# Variants of a minibinder against chorismate mutase

Target, chorismate mutase: MQNKPLSFSKRNLFALLLTLICTSLPAYAADSSQPGELINQRLGWMKDVAGSKAANHQPVEDLAQEKKVMASTLQLAQSQGIAPDSIKPFIQAQMDVAKAIQYRYRADWLSTPEKGWHPRPLDEVRTKISQLSTQIVEKIAQDLKAGAGHFPPAEAAFTDSLQQKNLKPADKQLLYKTLIQTHLSQ

Starting binder: MENHKKLFRMLLRELLKELPDPELAREFMRRLERLIREKETEDHLVYALIKIEREAREAIEAAAARARR

Folding the sequences together gives this model.
């Protein structure tokens, strides 16, 4: 006559099981990853930047753009609870290392052009770099908030995650040295 | 490396065409040539160029700002 309670019991059991699965999945998905992979992905787009600037006979330096990137990135960092002065050296290091990679590609191409290679479309390149720049700051903030054992990353793990052509050991050292200065606002 | 030296001369000469003060432009080129002579590694030279180009771009912007007055 009335089996509605049984129907509710089955639905409640499915909801409970789904809840346990969801809570377990986030816990298992937690890892010890660090910002280096995102930084490495961002550096991977510098070949396309170098190629676009070379094709247009443009310098690597774009001071007006760098000022805009610094200001917006500091604002994002502050909104995430990072002390802006603490991360500013790292943001500058990212831009300087990106320029170093671009110069090294352009120097390589003087004697060894890459036949058949073309940069990806500049609007795609800019979009990806912007997305990665945001994700890097958010990851740093996340790791800082997670506390001891999450930040700073171990140096070897950080430098091993940075694997780009024309990225040199001194670049990796600069990125790490400036990264580990970063802290939350007090 | 010889490719880095060649590139840096080419890029800085092109940038300095935008600088209206020819004596200042020559000073930037002399500074680059001194760094090319003195730097021991490609990496040191690359970062020195980054600094020179930043300073040259700042000088160009300052000159442009004065001209807009």
């Amino acid at each position: 006559m009335q089996n509605k309670p049984l129907s509710f019991s089955k639905r409640n059991l499915f909801a409970l099981l789904l809840t346990l699965i969801c809570t377990s999945l986030p816990a298992y998905a937690a890892d010890s990853s660090q910002p280096g992979e995102l930084i490495n992905q961002r550096l991977g787009w510098m070949k396309d930047v170098a190629g676009s600037k070379a094709a247009n006979h443009q310098p690597v330096e774009d001071l007006a753009q760098e000022k805009k990137v610094m200001a917006s990135t500091l604002q994002l960092a502050q909104s995430q609870g990072i002390a802006p002065d603490s991360i500013k050296p790292f943001i500058q290091a990212q831009m300087d290392v990106a320029k170093a990679i671009q110069y090294r590609y352009r120097a390589d191409w003087l004697s060894t052009p890459e036949k058949g290679w073309h940069p990806r479309p500049l609007d795609e390149v800019r979009t990806k770099i912007s997305q990665l720049s945001t994700q890097i700051v958010e990851k740093i903030a996340q790791d800082l908030k997670a506390g001891a054992g999450h930040f700073p990353p171990a140096e070897a793990a950080f430098t091993d995650s940075l694997q780009q052509k024309n990225l040199k050991p001194a670049d990796k050292q600069l990125l790490y040295k400036t990264l580990i200065q970063t802290h939350l606002s007090q | 490396m010889e490719n880095h030296k060649k590139l840096f001369r080419m890029l800085l000469r092109e940038l300095l065409k935008e600088l209206p003060d020819p004596e200042l432009a020559r000073e930037f080129m002399r500074r680059l040539e001194r760094l090319i002579r003195e730097k021991e590694t490609e990496d040191h030279l690359v970062y020195a160029l980054i600094k020179i180009e930043r300073e040259a771009r700042e000088a160009i912007e300052a000159a442009a700002a004065r001209a807009r007055r």

All structures and effects on binding described here are computed predictions, not measurements.

1. Relative to the starting design, L49Y with I50H is predicted to reduce binding. Binder Tyr49 still rests against target Tyr103, while His50 keeps the isoleucine's contacts with target Asp96, Lys99, Ala100 and Tyr103 and adds a hydrogen bond to the Ala100 backbone. A polar ring may suit this site less than an aliphatic side chain, although the two changes are not separated.

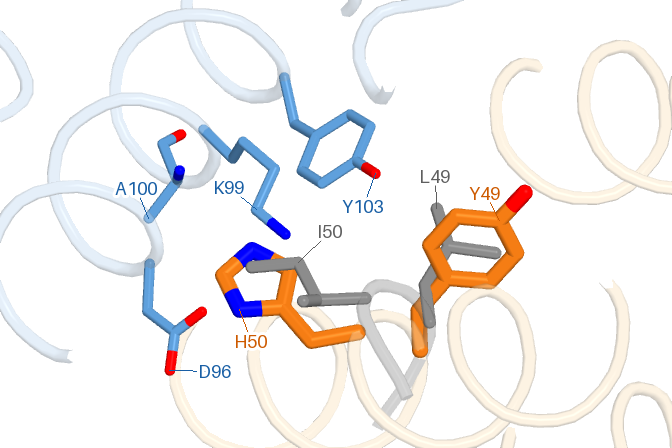
Binder changes I50H and L49Y near target Asp96, Lys99, Ala100 and Tyr103, with old side chains gray, new ones orange and target residues blue. Here and below, any dashes link polar atoms that lie close in one sampled model; the text goes by what most predictions agree on, which may be fewer bonds.

2. For V46Y, the prediction is greatly weakened binding. Binder Val46 lies against target Ala100 and Tyr103, whereas the tyrosine leaves Ala100 and meets Tyr103 and Arg104. The salt bridge from binder Asp43 to target Arg104 also disappears. The ring is probably too large for the space over the small alanine.

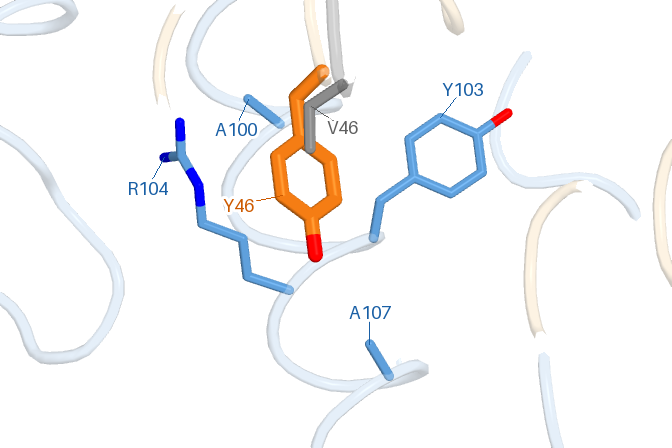
Binder change V46Y beside target Ala100, Tyr103, Arg104 and Ala107.

3. The computed outcome of L7F with R57L is essentially unchanged engagement of the target. Binder Phe7 touches the same target residues as the leucine: Tyr103, Arg106, Ala107 and Leu110. Binder Leu57 retains the arginine's contact with target Leu63 and also reaches target Glu61. Nonpolar packing seems to be preserved at both sites, and the starting design remains the running best.

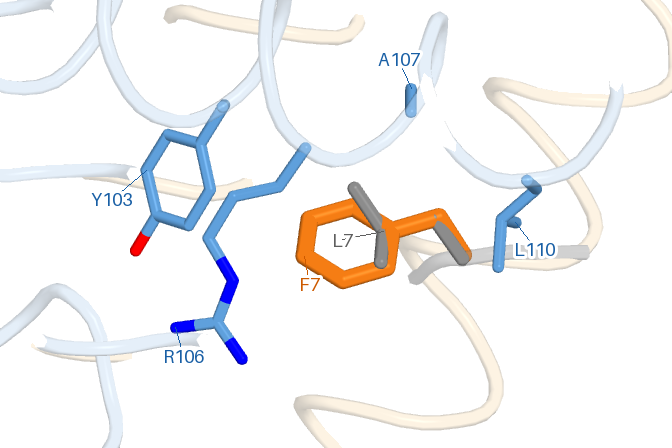
Binder change L7F with target Tyr103, Arg106, Ala107 and Leu110.

4. The candidate carrying D43E and L49T is modelled as about neutral for binding. Binder Glu43 gives up the aspartate's salt bridge to target Arg104 and hydrogen-bonds to the backbone of target Ala170, near the like charge of Asp171. Binder Glu42 takes over the salt bridge, while Thr49 loses the leucine's contact with target Tyr103. Gains and losses may cancel, and neither change is kept.

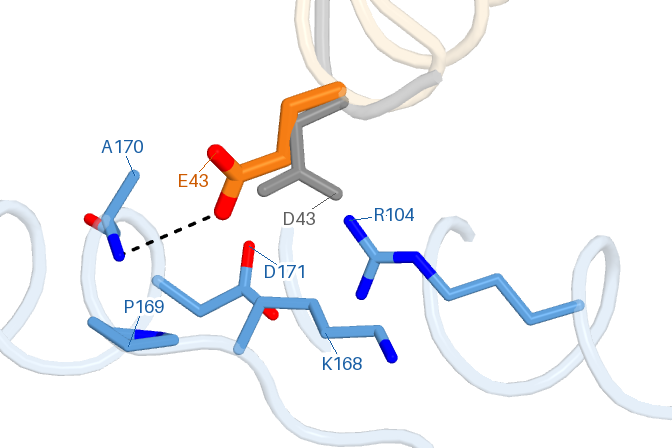
Binder change D43E with target Arg104, Lys168, Ala170 and Asp171.

5. Given L7Y and Y47R, the binder is expected to bind the target far worse. This candidate cannot be placed reliably on the target, so only the former contacts offer clues. Binder Leu7 occupies a largely nonpolar patch, and Tyr47 lies against target Asp96, Ala100 and Leu174 while hydrogen-bonding to Asp171. An added hydroxyl at the first site or a flexible, charged chain at the second could be responsible.

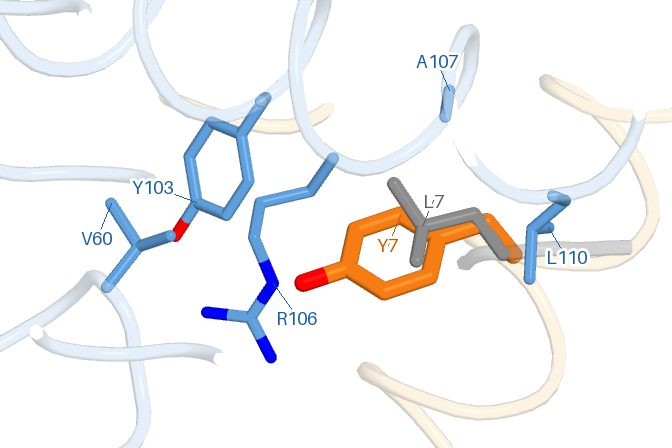
Binder change L7Y with target Val60, Tyr103, Arg106, Ala107 and Leu110.

6. The predicted effect of D43S is to strengthen binding. Binder Ser43 hydrogen-bonds to target Arg104, replacing the aspartate's salt bridge and dropping its contact with target Lys168. Binder Glu42 now pairs with Arg104. That pairing also appears in candidate 4 without a net gain, so the benefit may come from having a small, uncharged partner for Arg104 near the acidic target Asp171. This candidate becomes the running best.

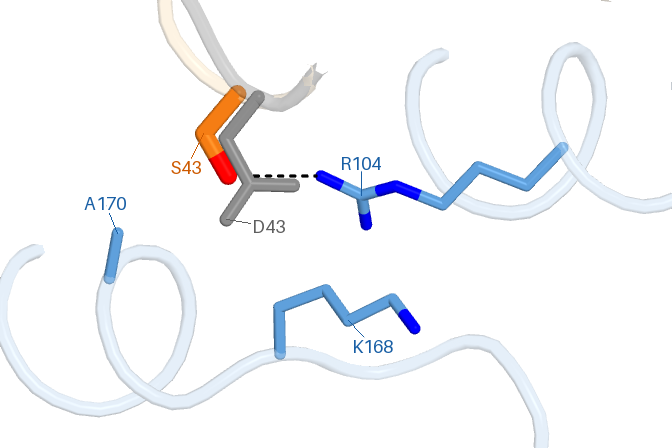
Binder change D43S near target Arg104, Lys168 and Ala170.

7. Relative to the new running best, E42Y with E53V reduces predicted binding. Binder Tyr42 still touches target Arg104 but cannot form the glutamate's salt bridge. Binder Val53 meets target Glu61 and lacks the hydrogen bond that Glu53 makes to target Tyr103. The binder's first helix also loses some contact with target Ala107 and Leu110. Either missing polar interaction could contribute to the decline.

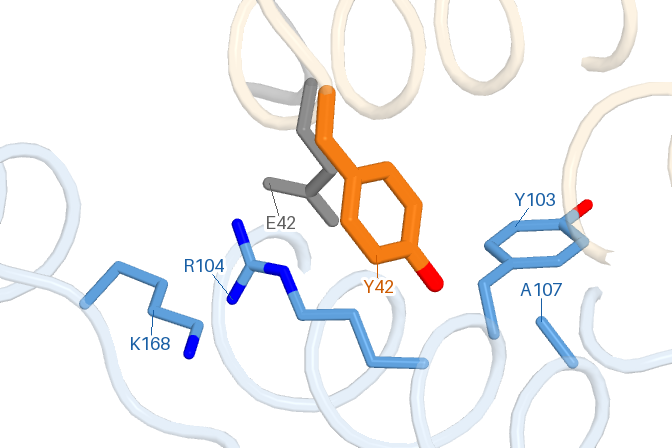
Binder change E42Y with target Tyr103, Arg104, Ala107 and Lys168.

8. For N3M, the prediction is binding about equal to that of the running best. Binder Asn3 touches target Ala107 and hydrogen-bonds to Ser111, whereas the methionine lies against Leu110 and Ser111. Binder Lys6 loses its contact with target Leu110. New nonpolar contact plausibly offsets the lost hydrogen bond, and Asn3 is retained.

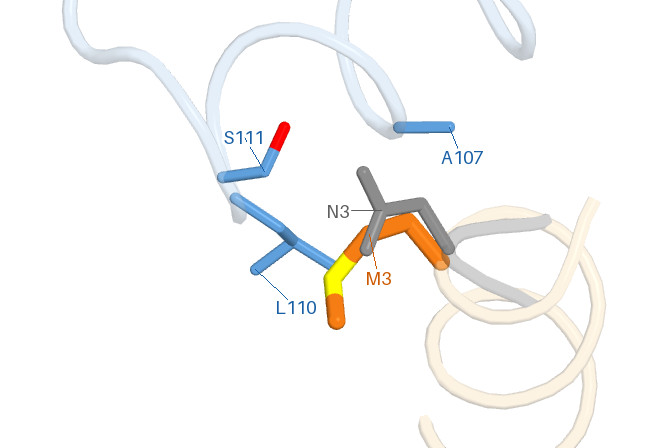
Binder change N3M beside target Ala107, Leu110 and Ser111.

9. The computed outcome of H4S with V46F is a large loss of engagement. Binder Ser4 only grazes target Ala107, on which the histidine rests. Binder Phe46 keeps target Ala100 and extends to Tyr103 and Arg104, but binder Glu42, Tyr47 and Ile50 lose packing against target Arg104, Leu174 and Lys99, respectively. Crowding by the ring would agree with candidate 2, though H4S may share the cost.

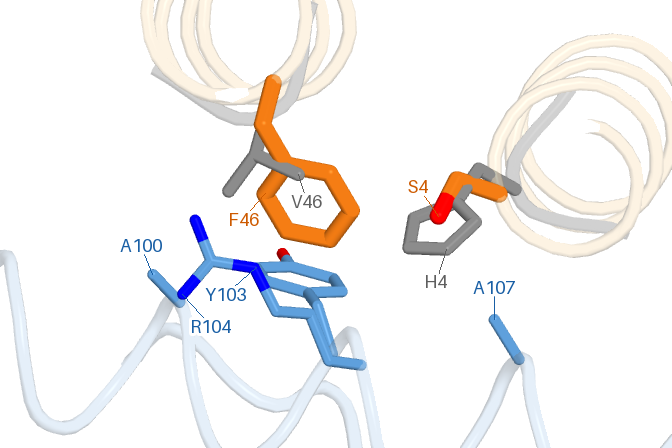
Binder changes V46F and H4S with target Ala100, Tyr103, Arg104 and Ala107.

10. The candidate carrying F8I and I50E is modelled as strongly destabilizing for binding, and its bound arrangement is uncertain. In the running best, binder Phe8 and Ile50 both touch target Tyr103, and Ile50 also covers target Asp96, Lys99 and Ala100. Glutamate would probably bury a negative charge beside Asp96, while isoleucine at position 8 removes an aromatic partner for Tyr103. Their separate effects are unknown.

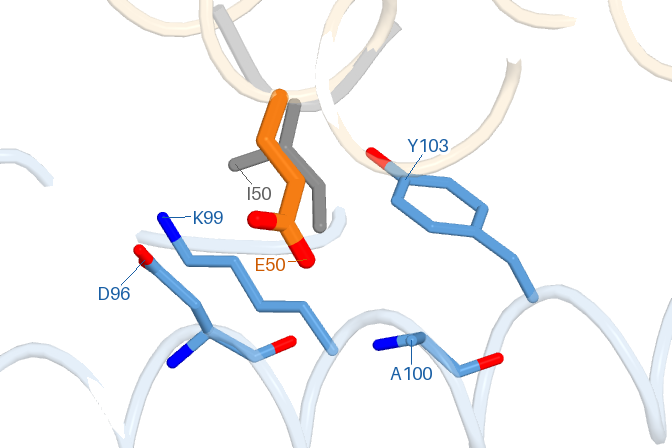
Binder change I50E, with the variant superimposed on the earlier design's pose, near target Asp96, Lys99, Ala100 and Tyr103.

11. Given V46Y, this time alongside Ser43, the binder is expected to bind far worse. Binder Tyr46 again abandons target Ala100 for Tyr103 and Arg104, and binder Glu42 loses both its packing and its salt bridge with Arg104. In both backgrounds, the tyrosine appears to displace the acidic partner of this target arginine.

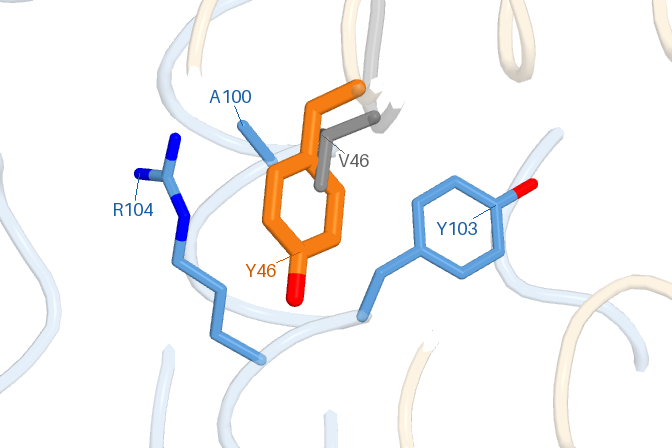
Binder change V46Y with target Ala100, Tyr103 and Arg104.

12. The predicted effect of V46A is to weaken binding greatly. Binder Ala46 still touches target Ala100 and no other contact changes, so the contacts alone do not explain the loss. The smaller side chain may leave a cavity. Together with the aromatic candidates, this suggests a space closely matched to valine.

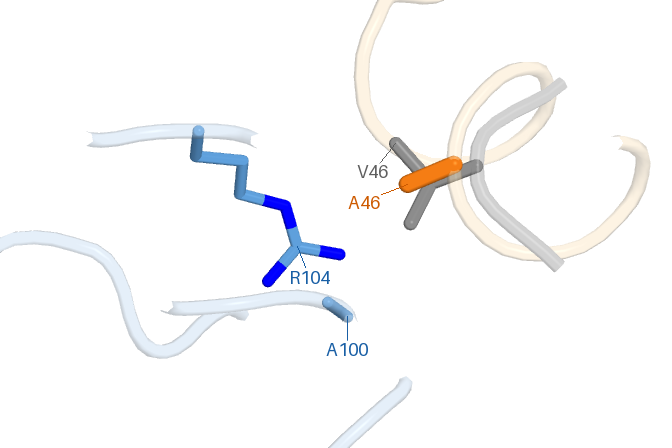
Binder change V46A beside target Ala100 and Arg104.

13. Relative to the running best, H44E with L49Y is predicted to improve binding greatly. Binder residue 44 makes no lasting target contact as histidine or glutamate. Binder Tyr49, like the leucine, rests on target Tyr103, and binder Arg57 gains a salt bridge to target Glu61. Aromatic packing or an indirect effect of the new charge may help, but neither change is isolated, and L49Y also occurs in the poorer candidate 1. Both changes are carried forward.

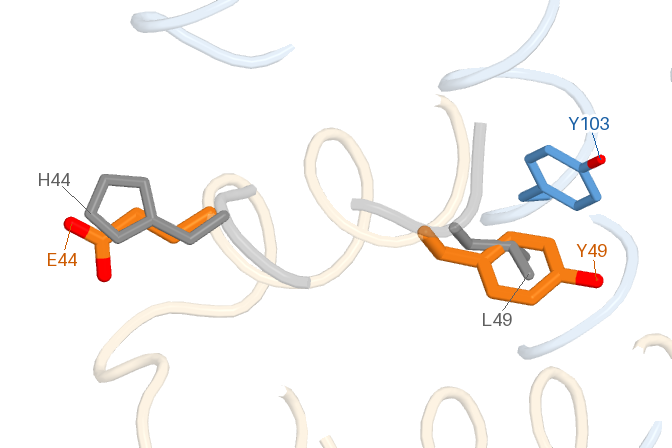
Binder changes L49Y and H44E with target Tyr103.

14. For H4I with L35A, the prediction is improved binding. Binder His4 touches target Arg104 and Ala107 in the running best, and the isoleucine keeps both while also reaching Tyr103. Binder residue 35, in the second helix, has no persistent target contact before or after. Broader nonpolar coverage of Tyr103 is a plausible cause, although L35A could act through the binder's fold. The pair joins the running best.

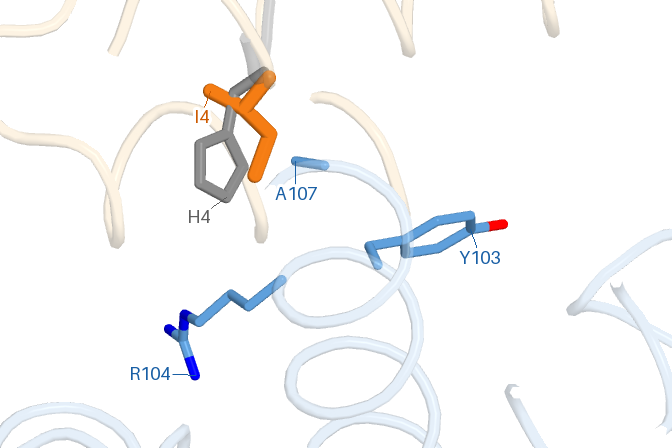
Binder change H4I near target Tyr103, Arg104 and Ala107.

15. The computed outcome of L7D with F8Y is a large loss of engagement. Binder Leu7 and Phe8 both touch target Tyr103, and neither replacement does. Asp7 instead lies against target Ala107 and Leu110 and hydrogen-bonds to Ser111, while Tyr8 moves to Ala107. Binder Asn3 loses its own hydrogen bond to target Ser111. The binder's first helix appears to shift, perhaps because a carboxylate is poorly tolerated in the leucine's site.

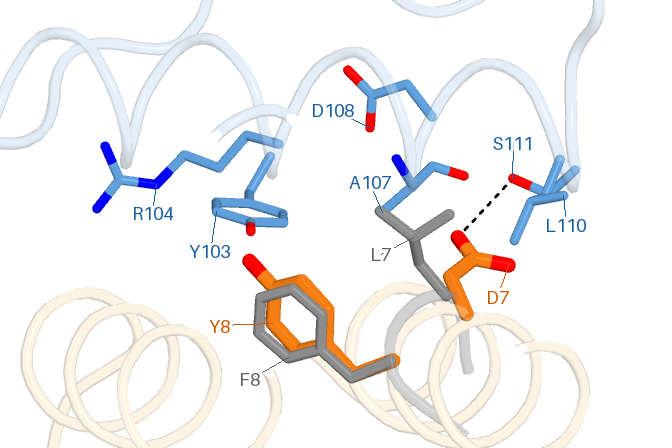
Binder changes L7D and F8Y, with the old binder superimposed on the new pose, near target Tyr103, Ala107, Leu110 and Ser111.

16. The candidate carrying I4F and E58I is modelled as about neutral for binding. Binder Phe4 keeps target Arg104 and Ala107 but not Tyr103, and binder residue 58 only brushes target Leu63 in either form. Binder Glu42 loses its salt bridge and Leu7 its contact with target Tyr103, while binder Asn3 gains a hydrogen bond to the target Ala107 backbone and binder Tyr47 regains target Ala100. These shifts may balance, and neither change is kept.

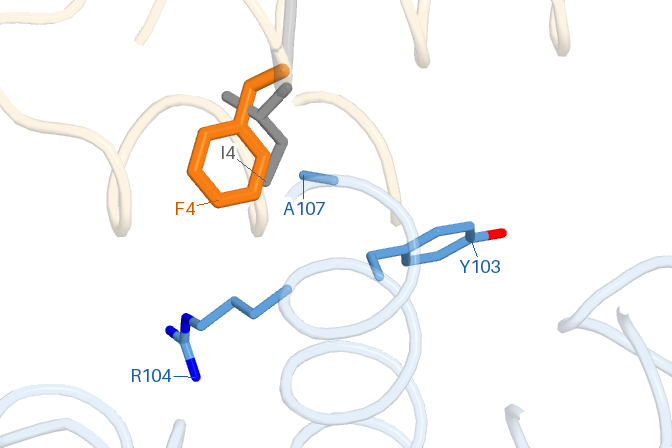
Binder change I4F with target Tyr103, Arg104 and Ala107.

The best design overall is candidate 14, which carries H4I, L35A, D43S, H44E and L49Y. It is predicted to bind far better than the starting design, and its interface is modelled with confidence.

Final binder: MENIKKLFRMLLRELLKELPDPELAREFMRRLERAIREKETESELVYAYIKIEREAREAIEAAAARARR

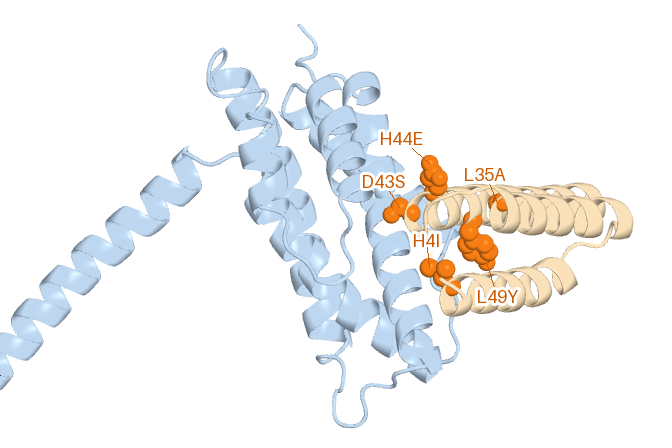
The whole final complex, with the target pale blue, the binder pale orange and side chains that differ from the start as orange spheres.

The predictions favor a binder whose first and third helices enclose target Tyr103 and cover the neighboring Ala100 and Ala107. Binder Ile4, Leu7, Phe8, Leu11, Tyr49 and Ile50 supply the nonpolar and aromatic surface around Tyr103, and phenylalanine appears tolerated at positions 4 and 7 in the pairs tried. The clearest requirement is at binder position 46, over target Ala100, where valine fares far better than alanine or an aromatic ring.

Around this core, the predictions favor a small, neutral hydrogen-bonding residue at binder position 43, with Glu42 supplying the charge opposite target Arg104. The best design also has hydrogen bonds from binder Asn3, Tyr47 and Glu53 to target Ser111, Asp171 and Tyr103, and salt bridges from binder Arg54, Arg57 and Glu61 to target Asp96, Glu61 and Lys67, respectively. On the less direct evidence of paired changes, the predictions argue against polar or charged residues at binder positions 7 and 50, arginine at 47, and removing the glutamates at 42 and 53 together.